# Redesigning a minibinder for the acetyltransferase YdaF

The target is the putative ribosomal N-acetyltransferase YdaF from Bacillota.

Target sequence: MSDINFTPFPVLITERLNLRQIVIEDMDEFFILKSDERLLKYYNAKPKTYEESRRKLLVLNDDIGKNESITWGITFKNENKLIGSICFWNISRNESKAEVGYELMVDWQGKGIMQEAIKAVIKYGFKDMRLSIIEAVPDPGNSKSVKLLERNNFLKGESFYETDPSDGKVLERSIYSLTNNYL

Starting binder: MDFDIERIAGLSRDEQLEASMAAVRAIARSDDFSDADFEFLEQLRSLLSKFSERESRSIMRAIRSLL

Structure prediction before any mutation:
């Protein structure tokens, strides 16, 4: 039986980072994450408006309260400014798996920040959520994401085709998987 | 748009998947993304939670990109 419970919010602390719940006071930075086209080019997503981003934040936090997904905001320990996010979504209790997603502001990429964050989140997913499998579905052109997954021992697996609902473009996506070796 | 979650919920399992993707595409193609569209997509996420991840993966990803 899965004991997934995100209340109280499971703050994760790493060497440099505080992984905390994203709050309404983070909206300016959250809006950047949802609208910066350099980040969005790999996700088949249109930039969101500020109000659409605010509505998304409310949905994300409602999902946390219902244990349906969890999103951590990434900050440095000494600075309470949001620089990225990492989440588990598409949680399947029957299959004991979840999909990890992440984003980091462009200016903070390439500094080992997401490596530090994903390591903590993987540990939480396996030990606290008791997931058997963590999956990721990066755009194959997003070489930084693919390298991050491979560095964390994700294995490239089956592919599927995804049709962009807005323009009909078909994209091939590969599922990367990490199996829980703590079981 | 006039999407009806109860109509979709009343369809057979396979028809629910087909009708769900059709509704998502219609919302995605519209220039108007209304509060009703947003609420419908939330209801659709809930309805589709009964399907396996593999069955619903494409639809759930499309919904996530719209929300």

All structures and binding effects described here come from computational prediction, not from laboratory measurement.

## R61Y

Binder Arg61, on helix 4, forms salt bridges with target Glu99 and Glu162 and rests against Trp89, Val137 and Phe160. Does predicted binding go down with tyrosine here?

Result: Yes, it goes down. The variant has no reliable pose, so a poor fit for the rigid ring is only a guess. The starting sequence remains the working design.

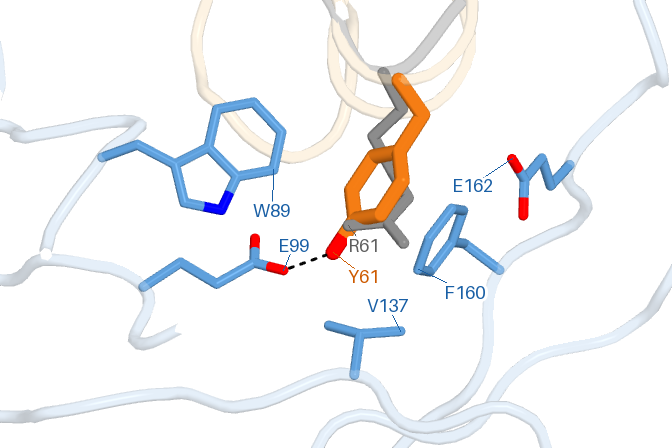
R61Y near target Trp89, Glu99 and Glu162, with the old side chain gray, the new one orange and target residues blue. Throughout, dashed lines are the polar contacts of just the one model drawn; some don't hold up in repeat predictions, and the text doesn't count them.

## A19Q

Binder Ala19, on helix 2, makes no lasting contact with the target. Does glutamine send predicted binding up or down, or leave it flat?

Result: Up, and A19Q joins the working design. Gln19 makes no lasting contact either. Binder Ser58 and Ser65 now reach target Glu162 and Lys48, respectively, so the benefit may be indirect.

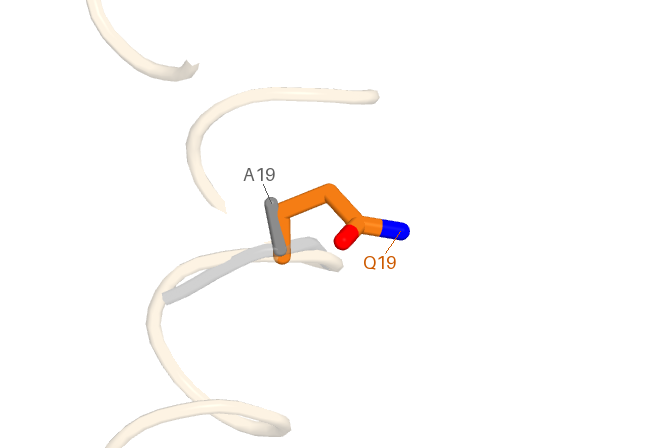
A19Q, with no target residue near enough to draw.

## E53V

On helix 4, binder Glu53 hydrogen-bonds to target Asn90 and pairs with Lys97, but lies near the target's acidic Glu99 and Glu135. What does valine do to the interaction?

Result: It greatly tightens the modelled interaction and is carried forward. Val53 sits against target Glu95 and makes a backbone hydrogen bond with it. Removing a negative charge from this acidic patch probably outweighs the lost salt bridge.

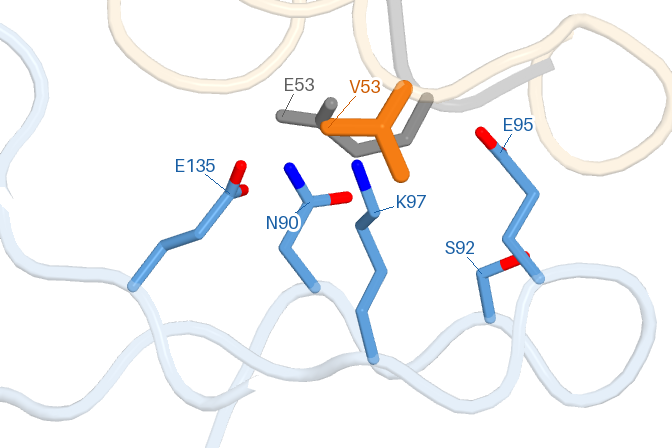
E53V among target Asn90, Glu95, Lys97 and Glu135.

## R61K

Binder Arg61 still bridges target Glu99 and Glu162. Does predicted binding fall with lysine, which is also positive?

Result: No, it stays level, and arginine is retained. Lys61 touches target Trp89 but forms neither salt bridge. Binder Arg57 picks up target Glu162, which may compensate.

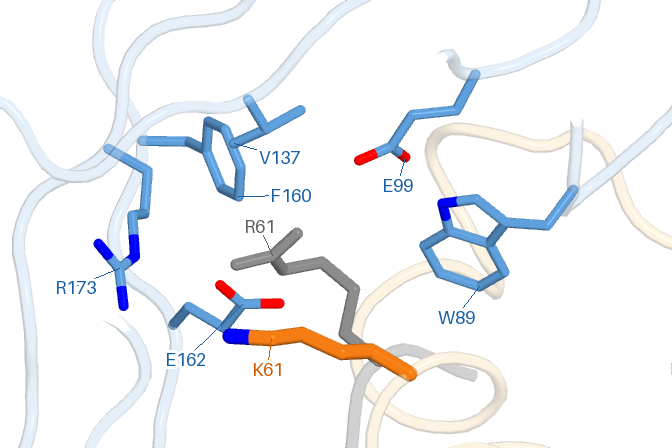
R61K beside target Trp89, Glu99, Glu162 and Arg173.

## R25E+R57N

Binder Arg25, on helix 2, grazes target Thr163 and Pro165. Binder Arg57, on helix 4, pairs with target Glu99 and Glu135 and lies along Phe160 and Ile175. Is predicted binding up, down or flat with glutamate and asparagine in their places?

Result: Sharply down. Glu25 meets target Pro165, while Asn57 keeps target Phe160 and hydrogen-bonds to Glu162. Binder Val53 loses its hold on target Glu95. The missing Arg57 salt bridges are a plausible cause, but neither substitution is tested alone.

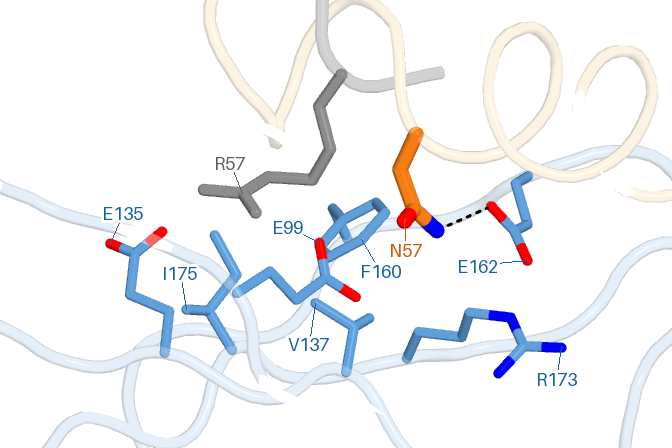
R57N with target Glu99, Glu135, Phe160 and Glu162.

## R29T

Binder Arg29, on helix 2, only brushes target Pro165. How does threonine affect the interaction?

Result: The predicted interaction holds, and the working design is unchanged. Thr29 touches target Ser166, suggesting that this edge of the interface can do without a long, charged side chain.

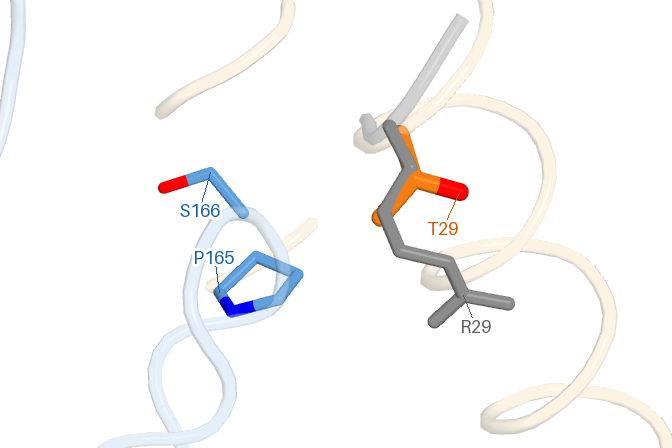
R29T next to target Pro165 and Ser166.

## F38N+R54L

Binder Phe38, on helix 3, leans on target Arg55 and Val59, while binder Arg54, on helix 4, pairs with target Glu158. Do asparagine and leucine, respectively, lower predicted binding?

Result: Yes, they lower it. Asn38 has no consistent partner, and Leu54 hardly reaches target Glu158. Lost nonpolar packing, the lost salt bridge or both could be responsible.

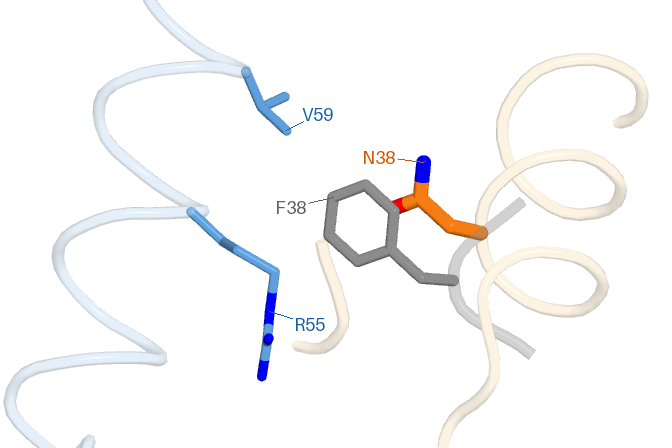
F38N opposite target Arg55 and Val59.

## R45F

Binder Arg45, on helix 3, forms a salt bridge with target Asp63. Up, down or flat: where does phenylalanine take predicted binding?

Result: Far down, and the binder can no longer be placed with confidence. An uncharged ring cannot pair with aspartate, so the variant probably loses an important anchor.

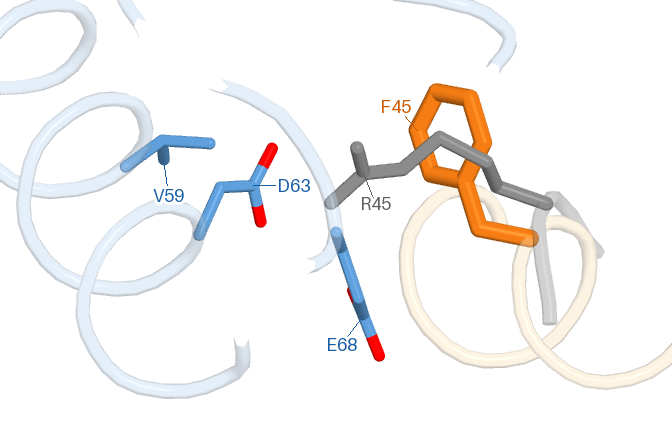
R45F laid onto the earlier design's pose, near target Val59, Asp63 and Glu68.

## A28F+S52Y

Binder Ala28, on helix 2, nestles against target Pro165, and binder Ser52, in a loop, skims target Glu95. What do two aromatic replacements do to the interaction?

Result: They greatly loosen the predicted interaction, leaving no dependable pose. Large rings may crowd sites that held small side chains, though neither can be singled out.

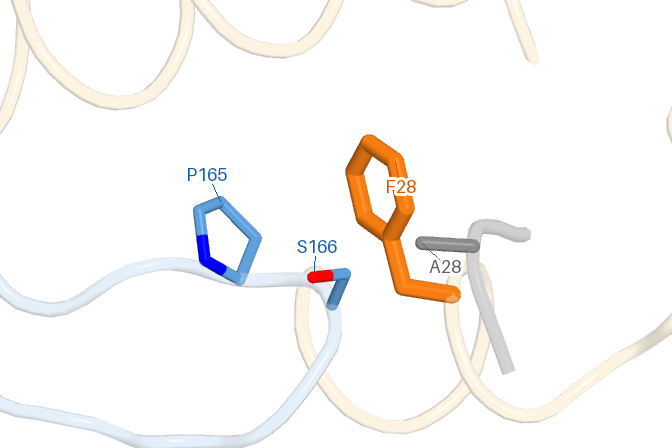
A28F beside target Pro165 and Ser166.

## M60Y

Binder Met60, on helix 4, lightly touches target Trp89 and Asn90. Does predicted binding drop with tyrosine?

Result: Yes, steeply. Tyr60 makes fuller contact with both residues, while binder Val53 stops packing against target Glu95. The ring may nudge the helix out of place, but the contacts do not clearly explain so large a loss.

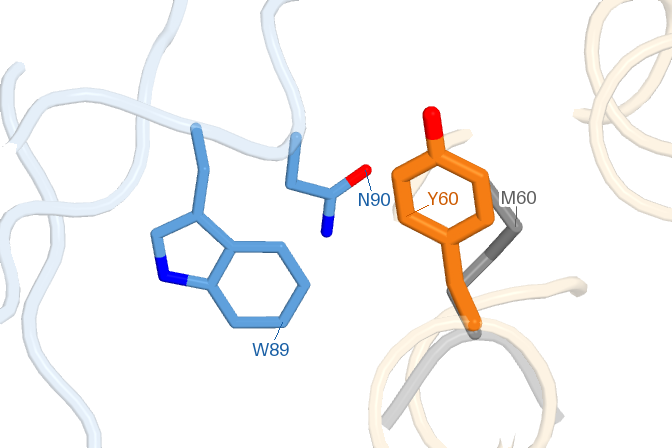
M60Y with target Trp89 and Asn90.

## R61N

Binder Arg61 spans target Trp89, Val137 and Phe160 as well as its two glutamate partners. With a short, neutral asparagine, is predicted binding up, down or flat?

Result: Flat, so arginine stays. Asn61 keeps only target Trp89. As in the lysine variant, binder Arg57 takes over target Glu162, suggesting that the charge at position 61 is dispensable when this neighbour can cover for it.

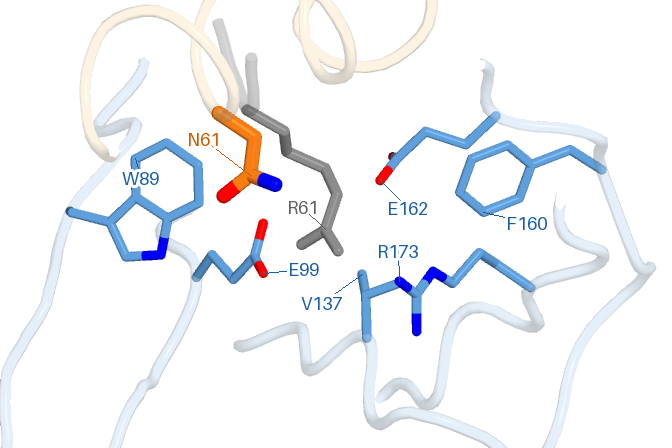
R61N among target Trp89, Glu99, Phe160 and Glu162.

## S52Y+R57F

Binder Ser52 grazes target Glu95, and binder Arg57 bridges target Glu99 and Glu135. What happens to the interaction with tyrosine and phenylalanine in their places?

Result: It is predicted to loosen severely, and no trustworthy pose emerges. Losing the positive charge beside those glutamates could explain this. However, S52Y also appears in an earlier steep decline, so the blame remains unresolved.

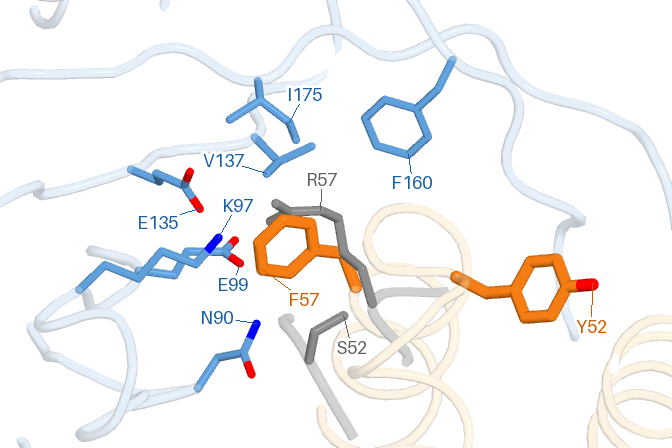
S52Y+R57F near target Glu99, Glu135, Phe160 and Ile175.

## R25Q

Binder Arg25 makes only glancing contact with target Thr163 and Pro165. Does glutamine reduce predicted binding?

Result: No, it stays level, and the substitution is not adopted. Gln25 rests on target Pro165, a contact that appears to need no positive charge.

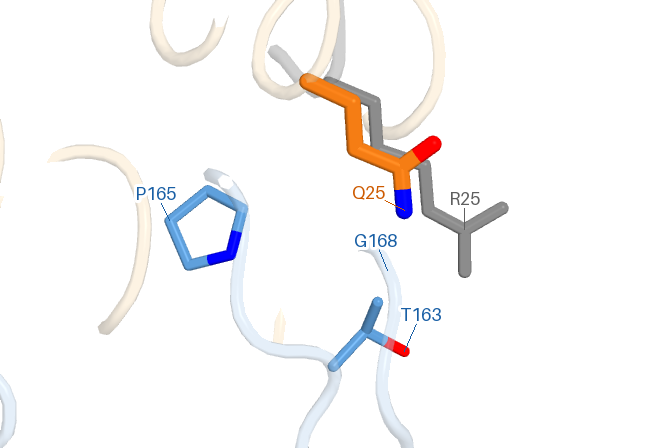
R25Q alongside target Thr163, Pro165 and Gly168.

## F38Q+E42F

On helix 3, binder Phe38 covers target Arg55 and Val59, while binder Glu42 sits near the like-charged target Asp63. With glutamine at 38 and phenylalanine at 42, is predicted binding up, down or flat?

Result: Up, and both substitutions enter the working design. Phe42 takes over target Val59 as Gln38 largely lets go, and binder Ser58 gains a hydrogen bond to the backbone of target Tyr161. The pair plausibly relieves repulsion while keeping the valine covered, though their separate contributions are unknown.

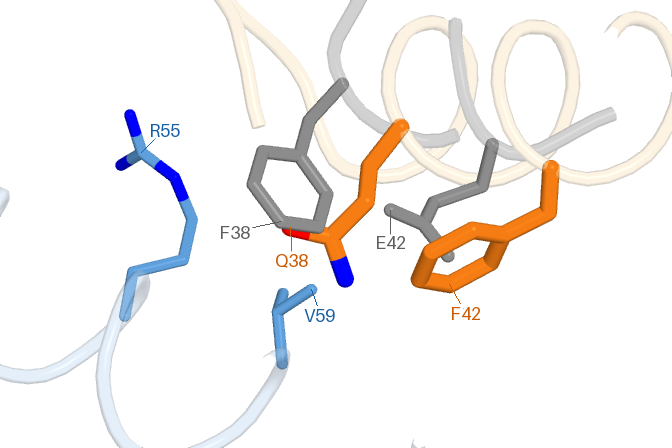
F38Q+E42F facing target Arg55 and Val59.

## R45M

Binder Arg45 still pairs with target Asp63. What does methionine, flexible but uncharged, do to the interaction?

Result: It greatly weakens the modelled interaction. Met45 merely brushes target Trp89, and the salt bridge is gone. With both a ring and a flexible chain faring badly here, charge is probably what matters.

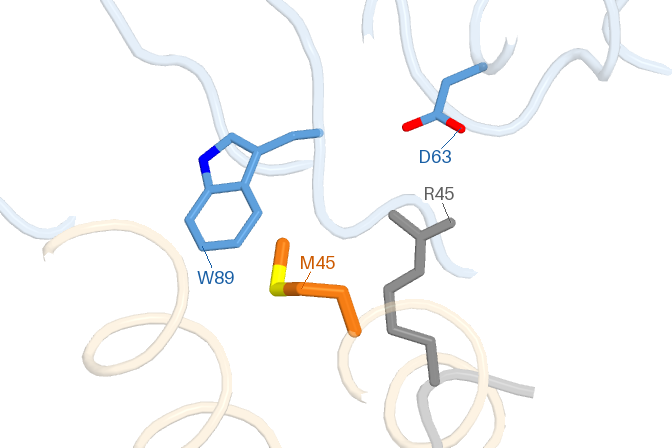
R45M with target Asp63 and Trp89.

## M60D+R61V

Binder Met60 lies against target Asn90, and binder Arg61 holds target Glu99, Glu162 and the nearby nonpolar residues. Does predicted binding fall with aspartate and valine, respectively?

Result: Yes, by a wide margin. Both new residues contact only target Trp89, and binder Ala28 leaves target Pro165 and Ser166. Adding a negative charge while removing a positive one likely suits this acidic surface poorly, but the two effects cannot be separated.

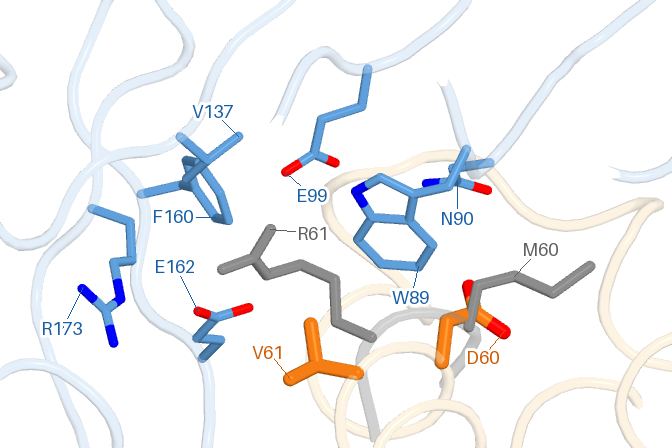
M60D+R61V near target Trp89, Asn90, Glu99 and Glu162.

## S52P+R64H

Binder Ser52 skims target Glu95. Binder Arg64, on helix 4, rests on target Trp89 and makes a backbone hydrogen bond with the like-charged Lys56. Is predicted binding up, down or flat with proline and histidine?

Result: Flat, and neither is kept. Pro52 still skims target Glu95, and His64 retains target Trp89. The hydrogen bond and the repulsion with target Lys56 both vanish, perhaps cancelling out.

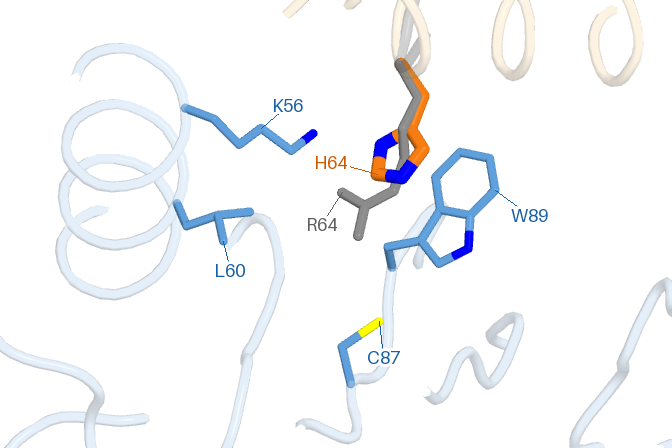
R64H among target Lys56, Leu60, Cys87 and Trp89.

## S49V

Binder Ser49, on helix 3, just reaches target Asn94. What does valine do to the interaction?

Result: Nothing notable in the prediction, so serine remains. Val49 makes no persistent contact, consistent with a peripheral position.

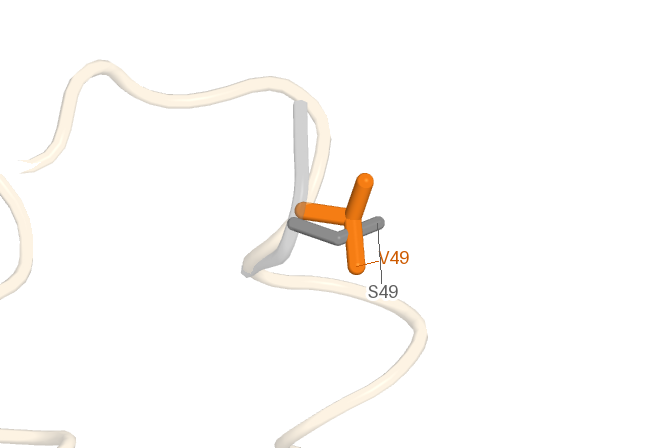
S49V, with no target residue close enough to show.

## The final design: A19Q+E53V+F38Q+E42F

The best design carries these four substitutions and has a confidently modelled interface. It is predicted to bind far better than the starting sequence.

Final binder: MDFDIERIAGLSRDEQLEQSMAAVRAIARSDDFSDADQEFLFQLRSLLSKFSVRESRSIMRAIRSLL

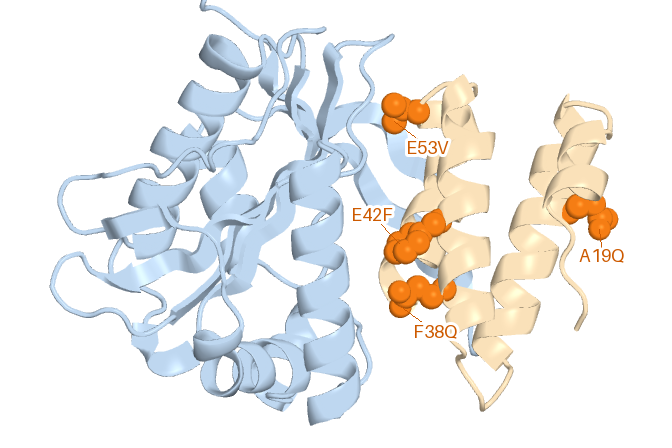
The final complex, with the target pale blue, the binder pale orange and the substituted side chains as orange spheres.

## What YdaF wants from a binder

The predictions favor a binder that complements the target's acidic residues. The clearest case is arginine at binder position 45, opposite target Asp63. On helix 4, they favor neutral valine over glutamate at 53. They probably also favor arginine at 57, beside target Glu135, although that position changes only in paired substitutions.

Nonpolar contacts complete the favored interface: binder Phe42, accompanied by Gln38, covers target Val59, and the binder's small Ala28 fits against target Pro165. Glutamine is favored at binder position 19 despite having no steady partner. Binder Arg61 makes broad contact yet can give way to lysine or asparagine, and positions 29 and 49 tolerate the changes tried.

The predictions argue against nonpolar replacements at binder position 45, tyrosine at 60 or 61, and acidic side chains facing the target's glutamates. More tentatively, they also disfavor aromatic rings at 28, 52 and 57.